Q: The target is a Pseudomonas histidine kinase: MHQFQVLIHQPRPFHQIVLHQAFNAQGVYSVRLTEDMPGTLACLNQERPVDVLVLDHDMPISSAQSLFRHLATEGAAQALLFVGQGKGNGPDLAREARKLGLWVLDELPWPMSTVALGKALGRLPAPIG

The starting antibody Fv is: VH: QVQLVQSGAEVKKPGSSVKVSCKASGGDFIYHFISWVRQAPGQGLEYLGEVLAVLEILNYNKKFKGRVTITADKSTSTAYMELSSLRSEDTAVYYCARIRKIFSPEGNNEDYWGQGTMVTVSS VL: DVVMTQSPLSLPVTLGQPASISCRSSQSLLSKSGIRKLNWFQQRPGQSPRRLIYKLSNRASGVPDRFSGSGSGTDFTLKISRVEAEDVGVYYCMQFIQGPITFGQGTKLEIK

Structure prediction before any mutation:
């Protein structure tokens, strides 16, 4: 029985806990947590695959560009999930990712719905292996 | 429909430089890799490098390191490749092309090739 | 660098007969996300190359269904089920798993 491999980038401890619990509630237990971009990039460089990379939709544009640059050269994650409200007066990070050809699984607001997460995860193909 | 239109043929002396332009029409120029590939007469395809303008990614084939410079002008949707210190072995047709994308689960990504630019290096 | 080796380099074929072109890579072309990073290009005489197959087995828009790509591990195959006169040209495999992008040497398909 294979389970999805999830990497969560979330600098806020409360949000990180909520996301971890939400994935566990969907039966996804292979979850790695990171709070900063260097840690996230280090995890993406490991041999272990990432089926879903969970991103803070409100992260700084410079952090998002650094991440997209890494994904563009390494191809380390299958799909992205943005969680947060999105920039009211900043760039739409999910739109930018889609224009680059990255698979954006969904955009989920705070407070996050576990039903909406389950629906988003249902779009993923079965893990390879 | 995306088109890649290249600058015209050039005849150059050894030791000089050449700069080939590649203008993209239509679509989202800055969101695609523009790759440069050459083909010497009767020979196969050889990758020189590529640019992804929106993320400021530049990749070079190490075989040409120091001689190839690739740039992009976002305002004119034009990529450039400059090859310096030309030798007779650099005589080739130079192509710009969109030959790959970062990720695409769908089959709709277009690979397009420019018409080619003949560069002849002779004394 | 990832080395791409094509065989045969010259492929004379009778019209209407099948053709098969092999391409071998010096390492796996499977990405961490499960994508097989191999494209096939066709270059007709006097023309720029054009895409036939992307990501191992997906036909590009406008490519006839007589073309198919397959493979596993490091061994890949382009098949033409029934060669037509318009299929004359040189065929290249290309990897994009690891920089620099590299091509096979080319296989020249011609009608005998």
């Amino acid at each position: 029985m294979h389970q999805f491999q999830v990497l969560i980038h979330q600098p806020r401890p409360f949000h990180q806990i909520v996301l971890h619990q939400a994935f566990n509630a969907q039966g996804v237990y292979s979850v790695r947590l990171t709070e900063d971009m260097p840690g996230t990039l280090a995890c993406l460089n490991q041999e272990r695959p990432v089926d879903v990379l969970v991103l803070d939709h409100d992260m700084p544009i410079s952090s998002a560009q650094s991440l997209f640059r890494h994904l563009a050269t390494e191809g380390a994650a299958q799909a992205l999930l943005f969680v947060g409200q999105g920039k009211g007066n900043g760039p739409d990070l999910a739109r930018e990712a889609r224009k680059l050809g990255l698979w954006v699984l969904d955009e989920l607001p705070w407070p996050m719905s576990t039903v909406a997460l389950g629906k988003a995860l249902g779009r993923l193909p079965a893990p390879i292996g | 429909q995306v088109q890649l239109v290249q600058s015209g043929a050039e005849v150059k002396k050894p030791g000089s430089s050449v700069k080939v332009s590649c203008k993209a029409s239509g679509g989202d120029f800055i969101y695609h890799f523009i790759s440069w590939v050459r083909q010497a007469p009767g020979q196969g395809l050889e990758y020189l490098g590529e640019v992804l303008a929106v993320l400021e990614i530049l990749n070079y084939n190490k075989k040409f390191k120091g001689r190839v410079t690739i740039t992009a002008d976002k305002s004119t949707s034009t990529a450039y490749m400059e090859l310096s210190s030309l030798r007779s072995e650099d005589t080739a047709v130079y192509y710009c092309a969109r030959i790959r994308k970062i990720f695409s689960p769908e089959g709709n990504n277009e690979d397009y090739w420019g018409q080619g630019t003949m560069v002849t290096v002779s004394s | 660098d990832v080395v791409m080796t094509q065989s045969p380099l010259s492929l004379p074929v009778t019209l209407g007969q099948p053709a098969s072109i092999s391409c071998r890579s010096s390492q796996s072309l499977l990405s961490k996300s499960g994508i097989r990073k191999l494209n096939w290009f066709q270059q007709r005489p006097g023309q720029s190359p054009r895409r036939l197959i992307y990501k191992l087995s997906n036909r590009a828009s406008g490519v006839p269904d007589r073309f198919s790509g397959s493979g596993s591990g490091t061994d890949f195959t382009l098949k033409i089920s029934r060669v037509e006169a318009e299929d004359v040209g040189v065929y290249y495999c290309m990897q994009f798993i690891q920089g620099p992008i590299t091509f096979g040497q080319g296989t020249k398909l011609e009608i005998k």

A: All structures and binding effects discussed here are computed predictions, not measurements.

Q: Numbering each chain sequentially, with H: for heavy, L: for light and no prefix for the target, the first candidate is L:S33L. What does it do?

A: The serine, in CDR-L1, rests against Q78. With leucine, predicted binding is stronger, and this becomes the current lead. The new side chain keeps Q78 and also reaches P49, A76 and A77, so the gain probably comes from burying more nonpolar surface against these target loops.

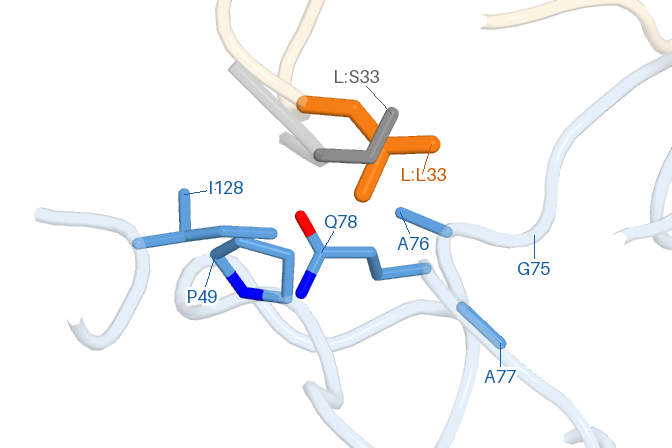
L:S33L near P49, A76, A77 and Q78, with the old side chain gray, the new one orange and target residues blue. Only one of the repeated predictions is pictured each time, with dashes for its possible hydrogen bonds; the text counts only contacts that most of the models share.

Q: What about H:V54A, in CDR-H2?

A: The valine only grazes Q65, E96 and L100. Predicted binding is essentially unchanged, so the current lead stays. Alanine still brushes Q65 and L100, and the trimmed methyl groups apparently contribute little.

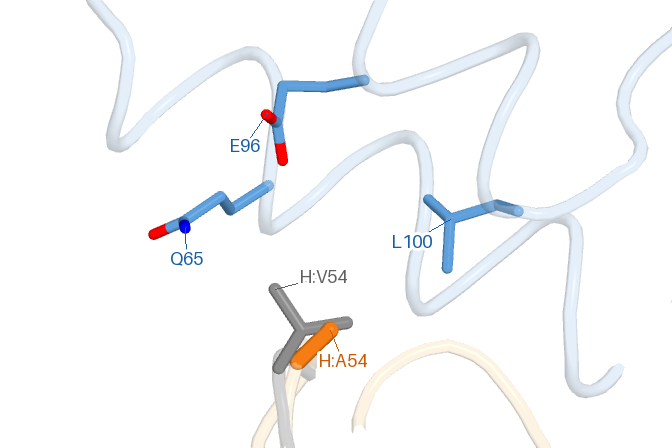
H:V54A beside target residues Q65, E96 and L100.

Q: And its neighbour, with H:L55D?

A: This leucine lies against Q65, F68 and L100, and its backbone hydrogen-bonds to R69. The candidate is predicted to bind far worse and is set aside. No reliable pose emerges, so its contacts are unknown, but burying a carboxylate beside hydrophobic F68 and L100 would likely be costly.

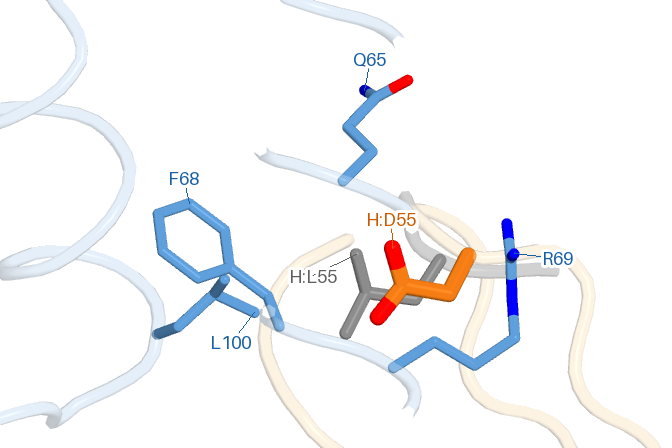
H:L55D laid onto the earlier design's pose, with Q65, F68, R69 and L100.

Q: How does H:F103D fare, in CDR-H3?

A: The phenylalanine contacts L71, A72, L100, G101 and L102. Replacing it is predicted to boost binding, and the mutation joins L:S33L in the current lead. The aspartate merely skims G75, but H:S104 gains a hydrogen bond to the G101 backbone and H:P105 settles against W103. Removing the bulky ring may let the loop sit differently, with the benefit coming through its neighbours.

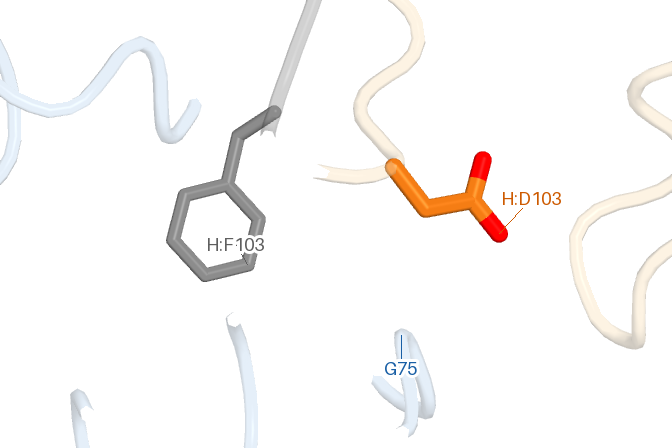
H:F103D near G75, with the old binder laid onto the new pose.

Q: What happens with L:K32G?

A: The lysine hydrogen-bonds to the backbone of N45 and Q46. Predicted binding is far weaker with glycine, so lysine stays. Only a faint contact with P49 is left. Glycine has no side chain to reach those backbone carbonyls, and it may also loosen CDR-L1.

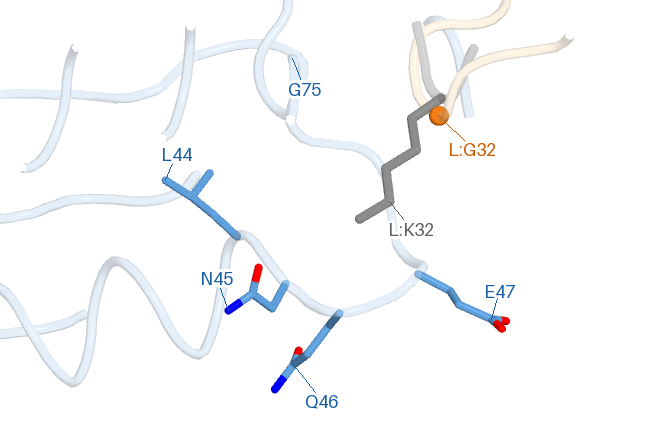
L:K32G with target residues L44, N45, Q46 and E47.

Q: Back in CDR-H2, what does H:V54L do?

A: The valine, as before, sits at the fringe of Q65, E96 and L100. This candidate is predicted to bind about as well as the current lead and is not adopted. Leucine does make firmer contact with L100, but since neither shrinking nor enlarging the side chain matters much, the position looks peripheral.

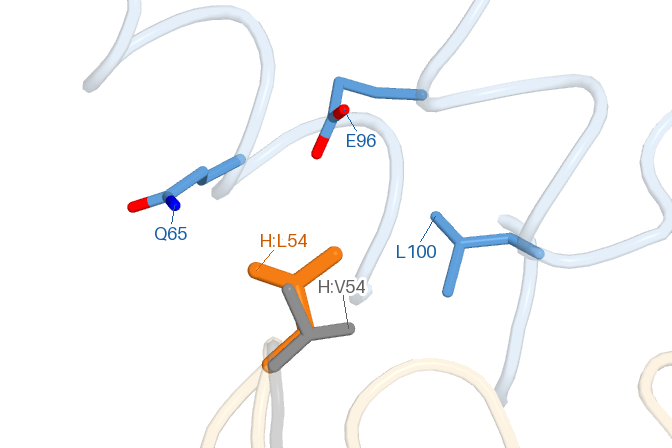
H:V54L alongside Q65, E96 and L100.

Q: And H:R100V, in CDR-H3?

A: The arginine has no lasting contact with the target. With valine the antibody is predicted to bind better, so the current lead takes on this mutation too. Valine makes no steady contact either. Nearby, H:I102 trades L100 for G101, while H:S104 loses its hydrogen bond to G101 and leans on W103. These exchanges don't clearly explain the gain, though an indirect effect on loop shape is possible.

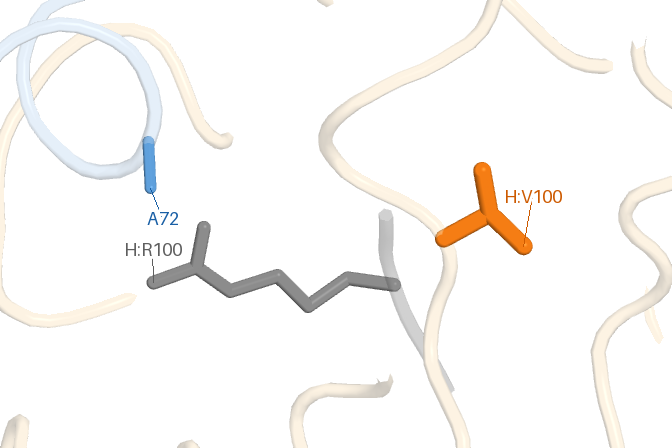
H:R100V shown with target residue A72.

Q: What comes of H:E56Q?

A: The glutamate is only just in contact with R69. Predicted binding holds level, and the current lead is unchanged. Glutamine touches R69 just as lightly, which suggests that the negative charge gains little from the nearby arginine.

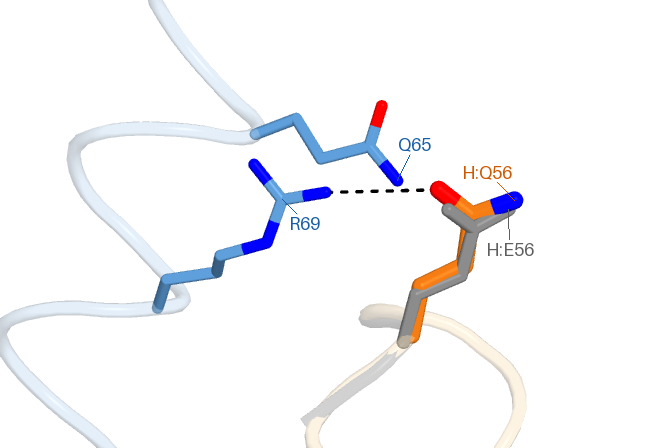
H:E56Q near Q65 and R69.

Q: How about H:L55E?

A: In the current lead, the leucine nestles against F68 and L100, with its backbone hydrogen-bonded to R69. Glutamate is predicted to diminish binding sharply and is not kept. As with aspartate, the antibody cannot be placed with confidence. Extra length offers no rescue, consistent with this patch favoring a hydrophobic side chain over an acid.

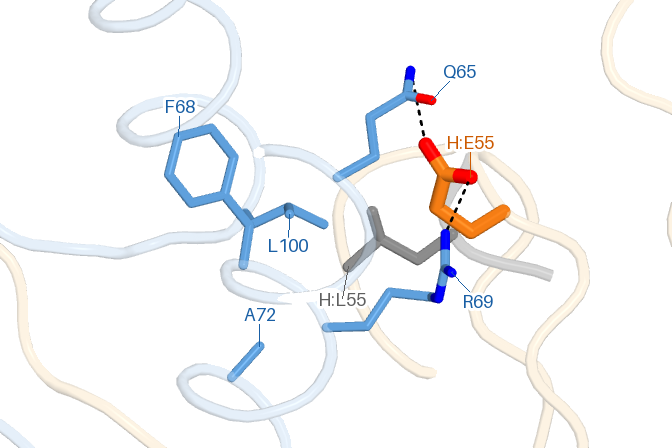
H:L55E with Q65, F68, R69, A72 and L100.

Q: What does L:K32R change?

A: Here the lysine donates hydrogen bonds to the backbone of L44 and Q46 and lies along E47. Predicted binding is much the same, so the current lead retains lysine. Arginine bonds to the backbone of L44, N45 and Q46. Taken with the glycine result, this implies that the loop suits a long, positively charged donor, and either residue can serve.

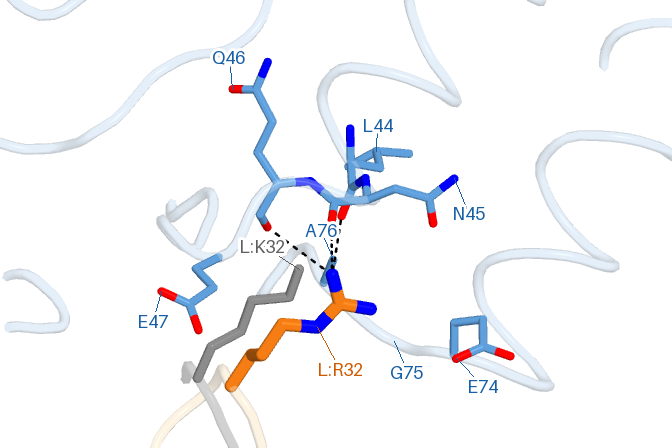
L:K32R beside L44, N45, Q46 and E47.

Q: And H:P105D?

A: The proline sits against W103. Predicted binding is weaker with aspartate, and proline is retained. The new residue contacts G101 and forms a backbone-to-backbone hydrogen bond with it. H:S104 also gains bonds to the backbone of G101 and W103, while H:I102 loses touch with G101. The added polar contacts seemingly fail to repay the loss of proline's rigidity and its fit against the tryptophan.

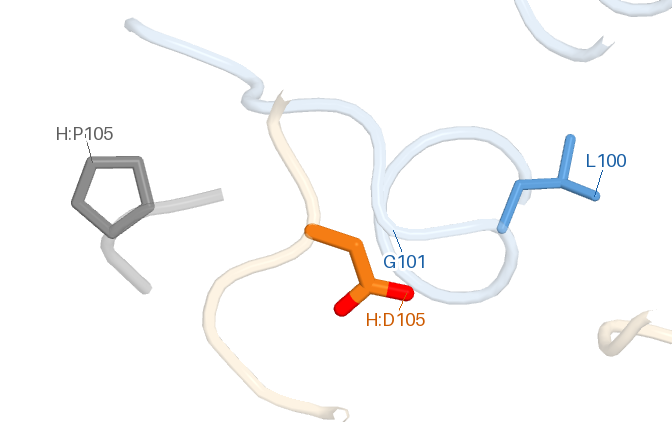
H:P105D near L100 and G101, with the old binder laid onto the new pose.

Q: What about H:S104N, next door?

A: The serine also rests on W103. The mutation makes no appreciable difference to predicted binding and is not carried forward. Asparagine keeps that contact and hydrogen-bonds to the backbone of G101 and L102. Meanwhile H:E106 gains a hydrogen bond to W103, and H:I102 comes away from G101. The gains and losses may cancel, especially as polar groups must give up water to bond with each other.

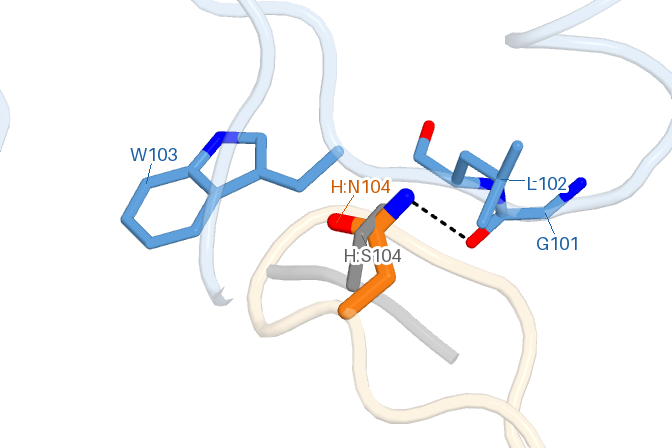
H:S104N with G101, L102 and W103.

Q: How does H:E106W turn out?

A: The glutamate forms a salt bridge with R123. This candidate is predicted to bind worse, leaving the current lead in place. The new tryptophan lies against the target's W103, but that aromatic contact is probably worth less than the charge pair it replaces.

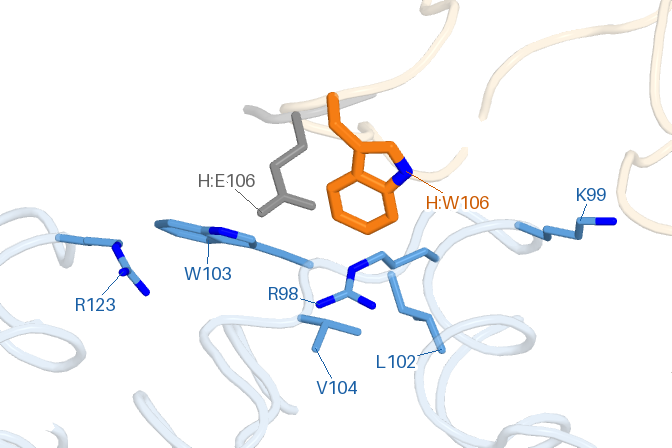
H:E106W with target residues including W103 and R123.

Q: What is the effect of H:Y31D, in CDR-H1?

A: The tyrosine hydrogen-bonds to E96 and spreads across E96, K99 and L100. Predicted binding is far weaker, so tyrosine stays. Aspartate contacts K99 and makes a salt bridge with it, but sits close to the like-charged E96, and the pose shifts. H:V54 now meets E96, H:L55 exchanges R69 and L100 for Q65 and P91, and H:S104 leaves W103. Charge repulsion and the missing ring plausibly combine to unseat the antibody.

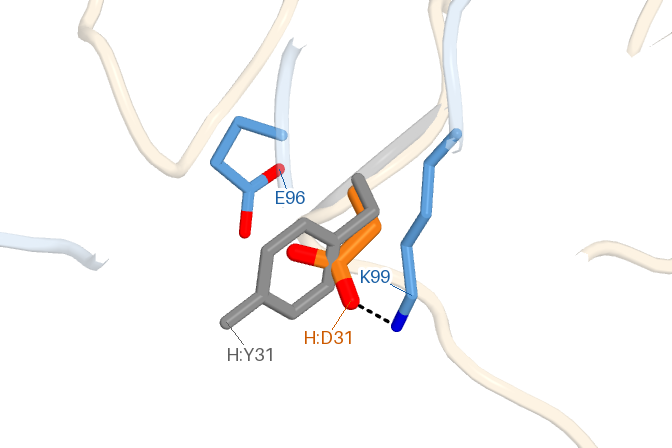
H:Y31D near E96 and K99, with the old binder laid onto the new pose.

Q: Which candidate ranks best overall?

A: The one combining L:S33L, H:F103D and H:R100V. It is predicted to bind far better than the starting antibody, with a confidently modelled interface.

Its sequence is: VH: QVQLVQSGAEVKKPGSSVKVSCKASGGDFIYHFISWVRQAPGQGLEYLGEVLAVLEILNYNKKFKGRVTITADKSTSTAYMELSSLRSEDTAVYYCARIVKIDSPEGNNEDYWGQGTMVTVSS VL: DVVMTQSPLSLPVTLGQPASISCRSSQSLLSKLGIRKLNWFQQRPGQSPRRLIYKLSNRASGVPDRFSGSGSGTDFTLKISRVEAEDVGVYYCMQFIQGPITFGQGTKLEIK

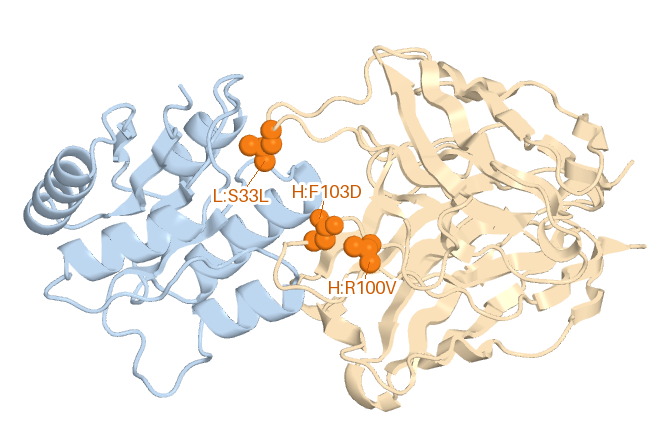
The whole final complex, with the target pale blue, the binder pale orange and side chains that differ from the start as orange spheres.

Q: So what does this target want from a binder?

A: On the target's helices, the predictions favor tyrosine at H:31, covering E96, K99 and L100, and a hydrophobic residue such as leucine at H:55, against F68 and L100. H:L52, H:I57 and H:I102 add contacts, though no candidate tests them. For the loops facing the light chain, they favor lysine or arginine at L:32 to bond with the backbone around Q46, and nonpolar leucine over serine at L:33.

In CDR-H3, they favor proline at H:105 against W103 and glutamate at H:106 paired with R123. They also prefer valine to arginine at H:100 and aspartate to phenylalanine at H:103, perhaps because of how the loop then sits. H:54, H:56 and H:104 tolerate the conservative mutations tried.

The predictions argue against acids at H:55, aspartate at H:31 or H:105, glycine at L:32 and tryptophan at H:106. Extra contacts alone do not reliably strengthen predicted binding, particularly when they cost an existing salt bridge or a close nonpolar fit.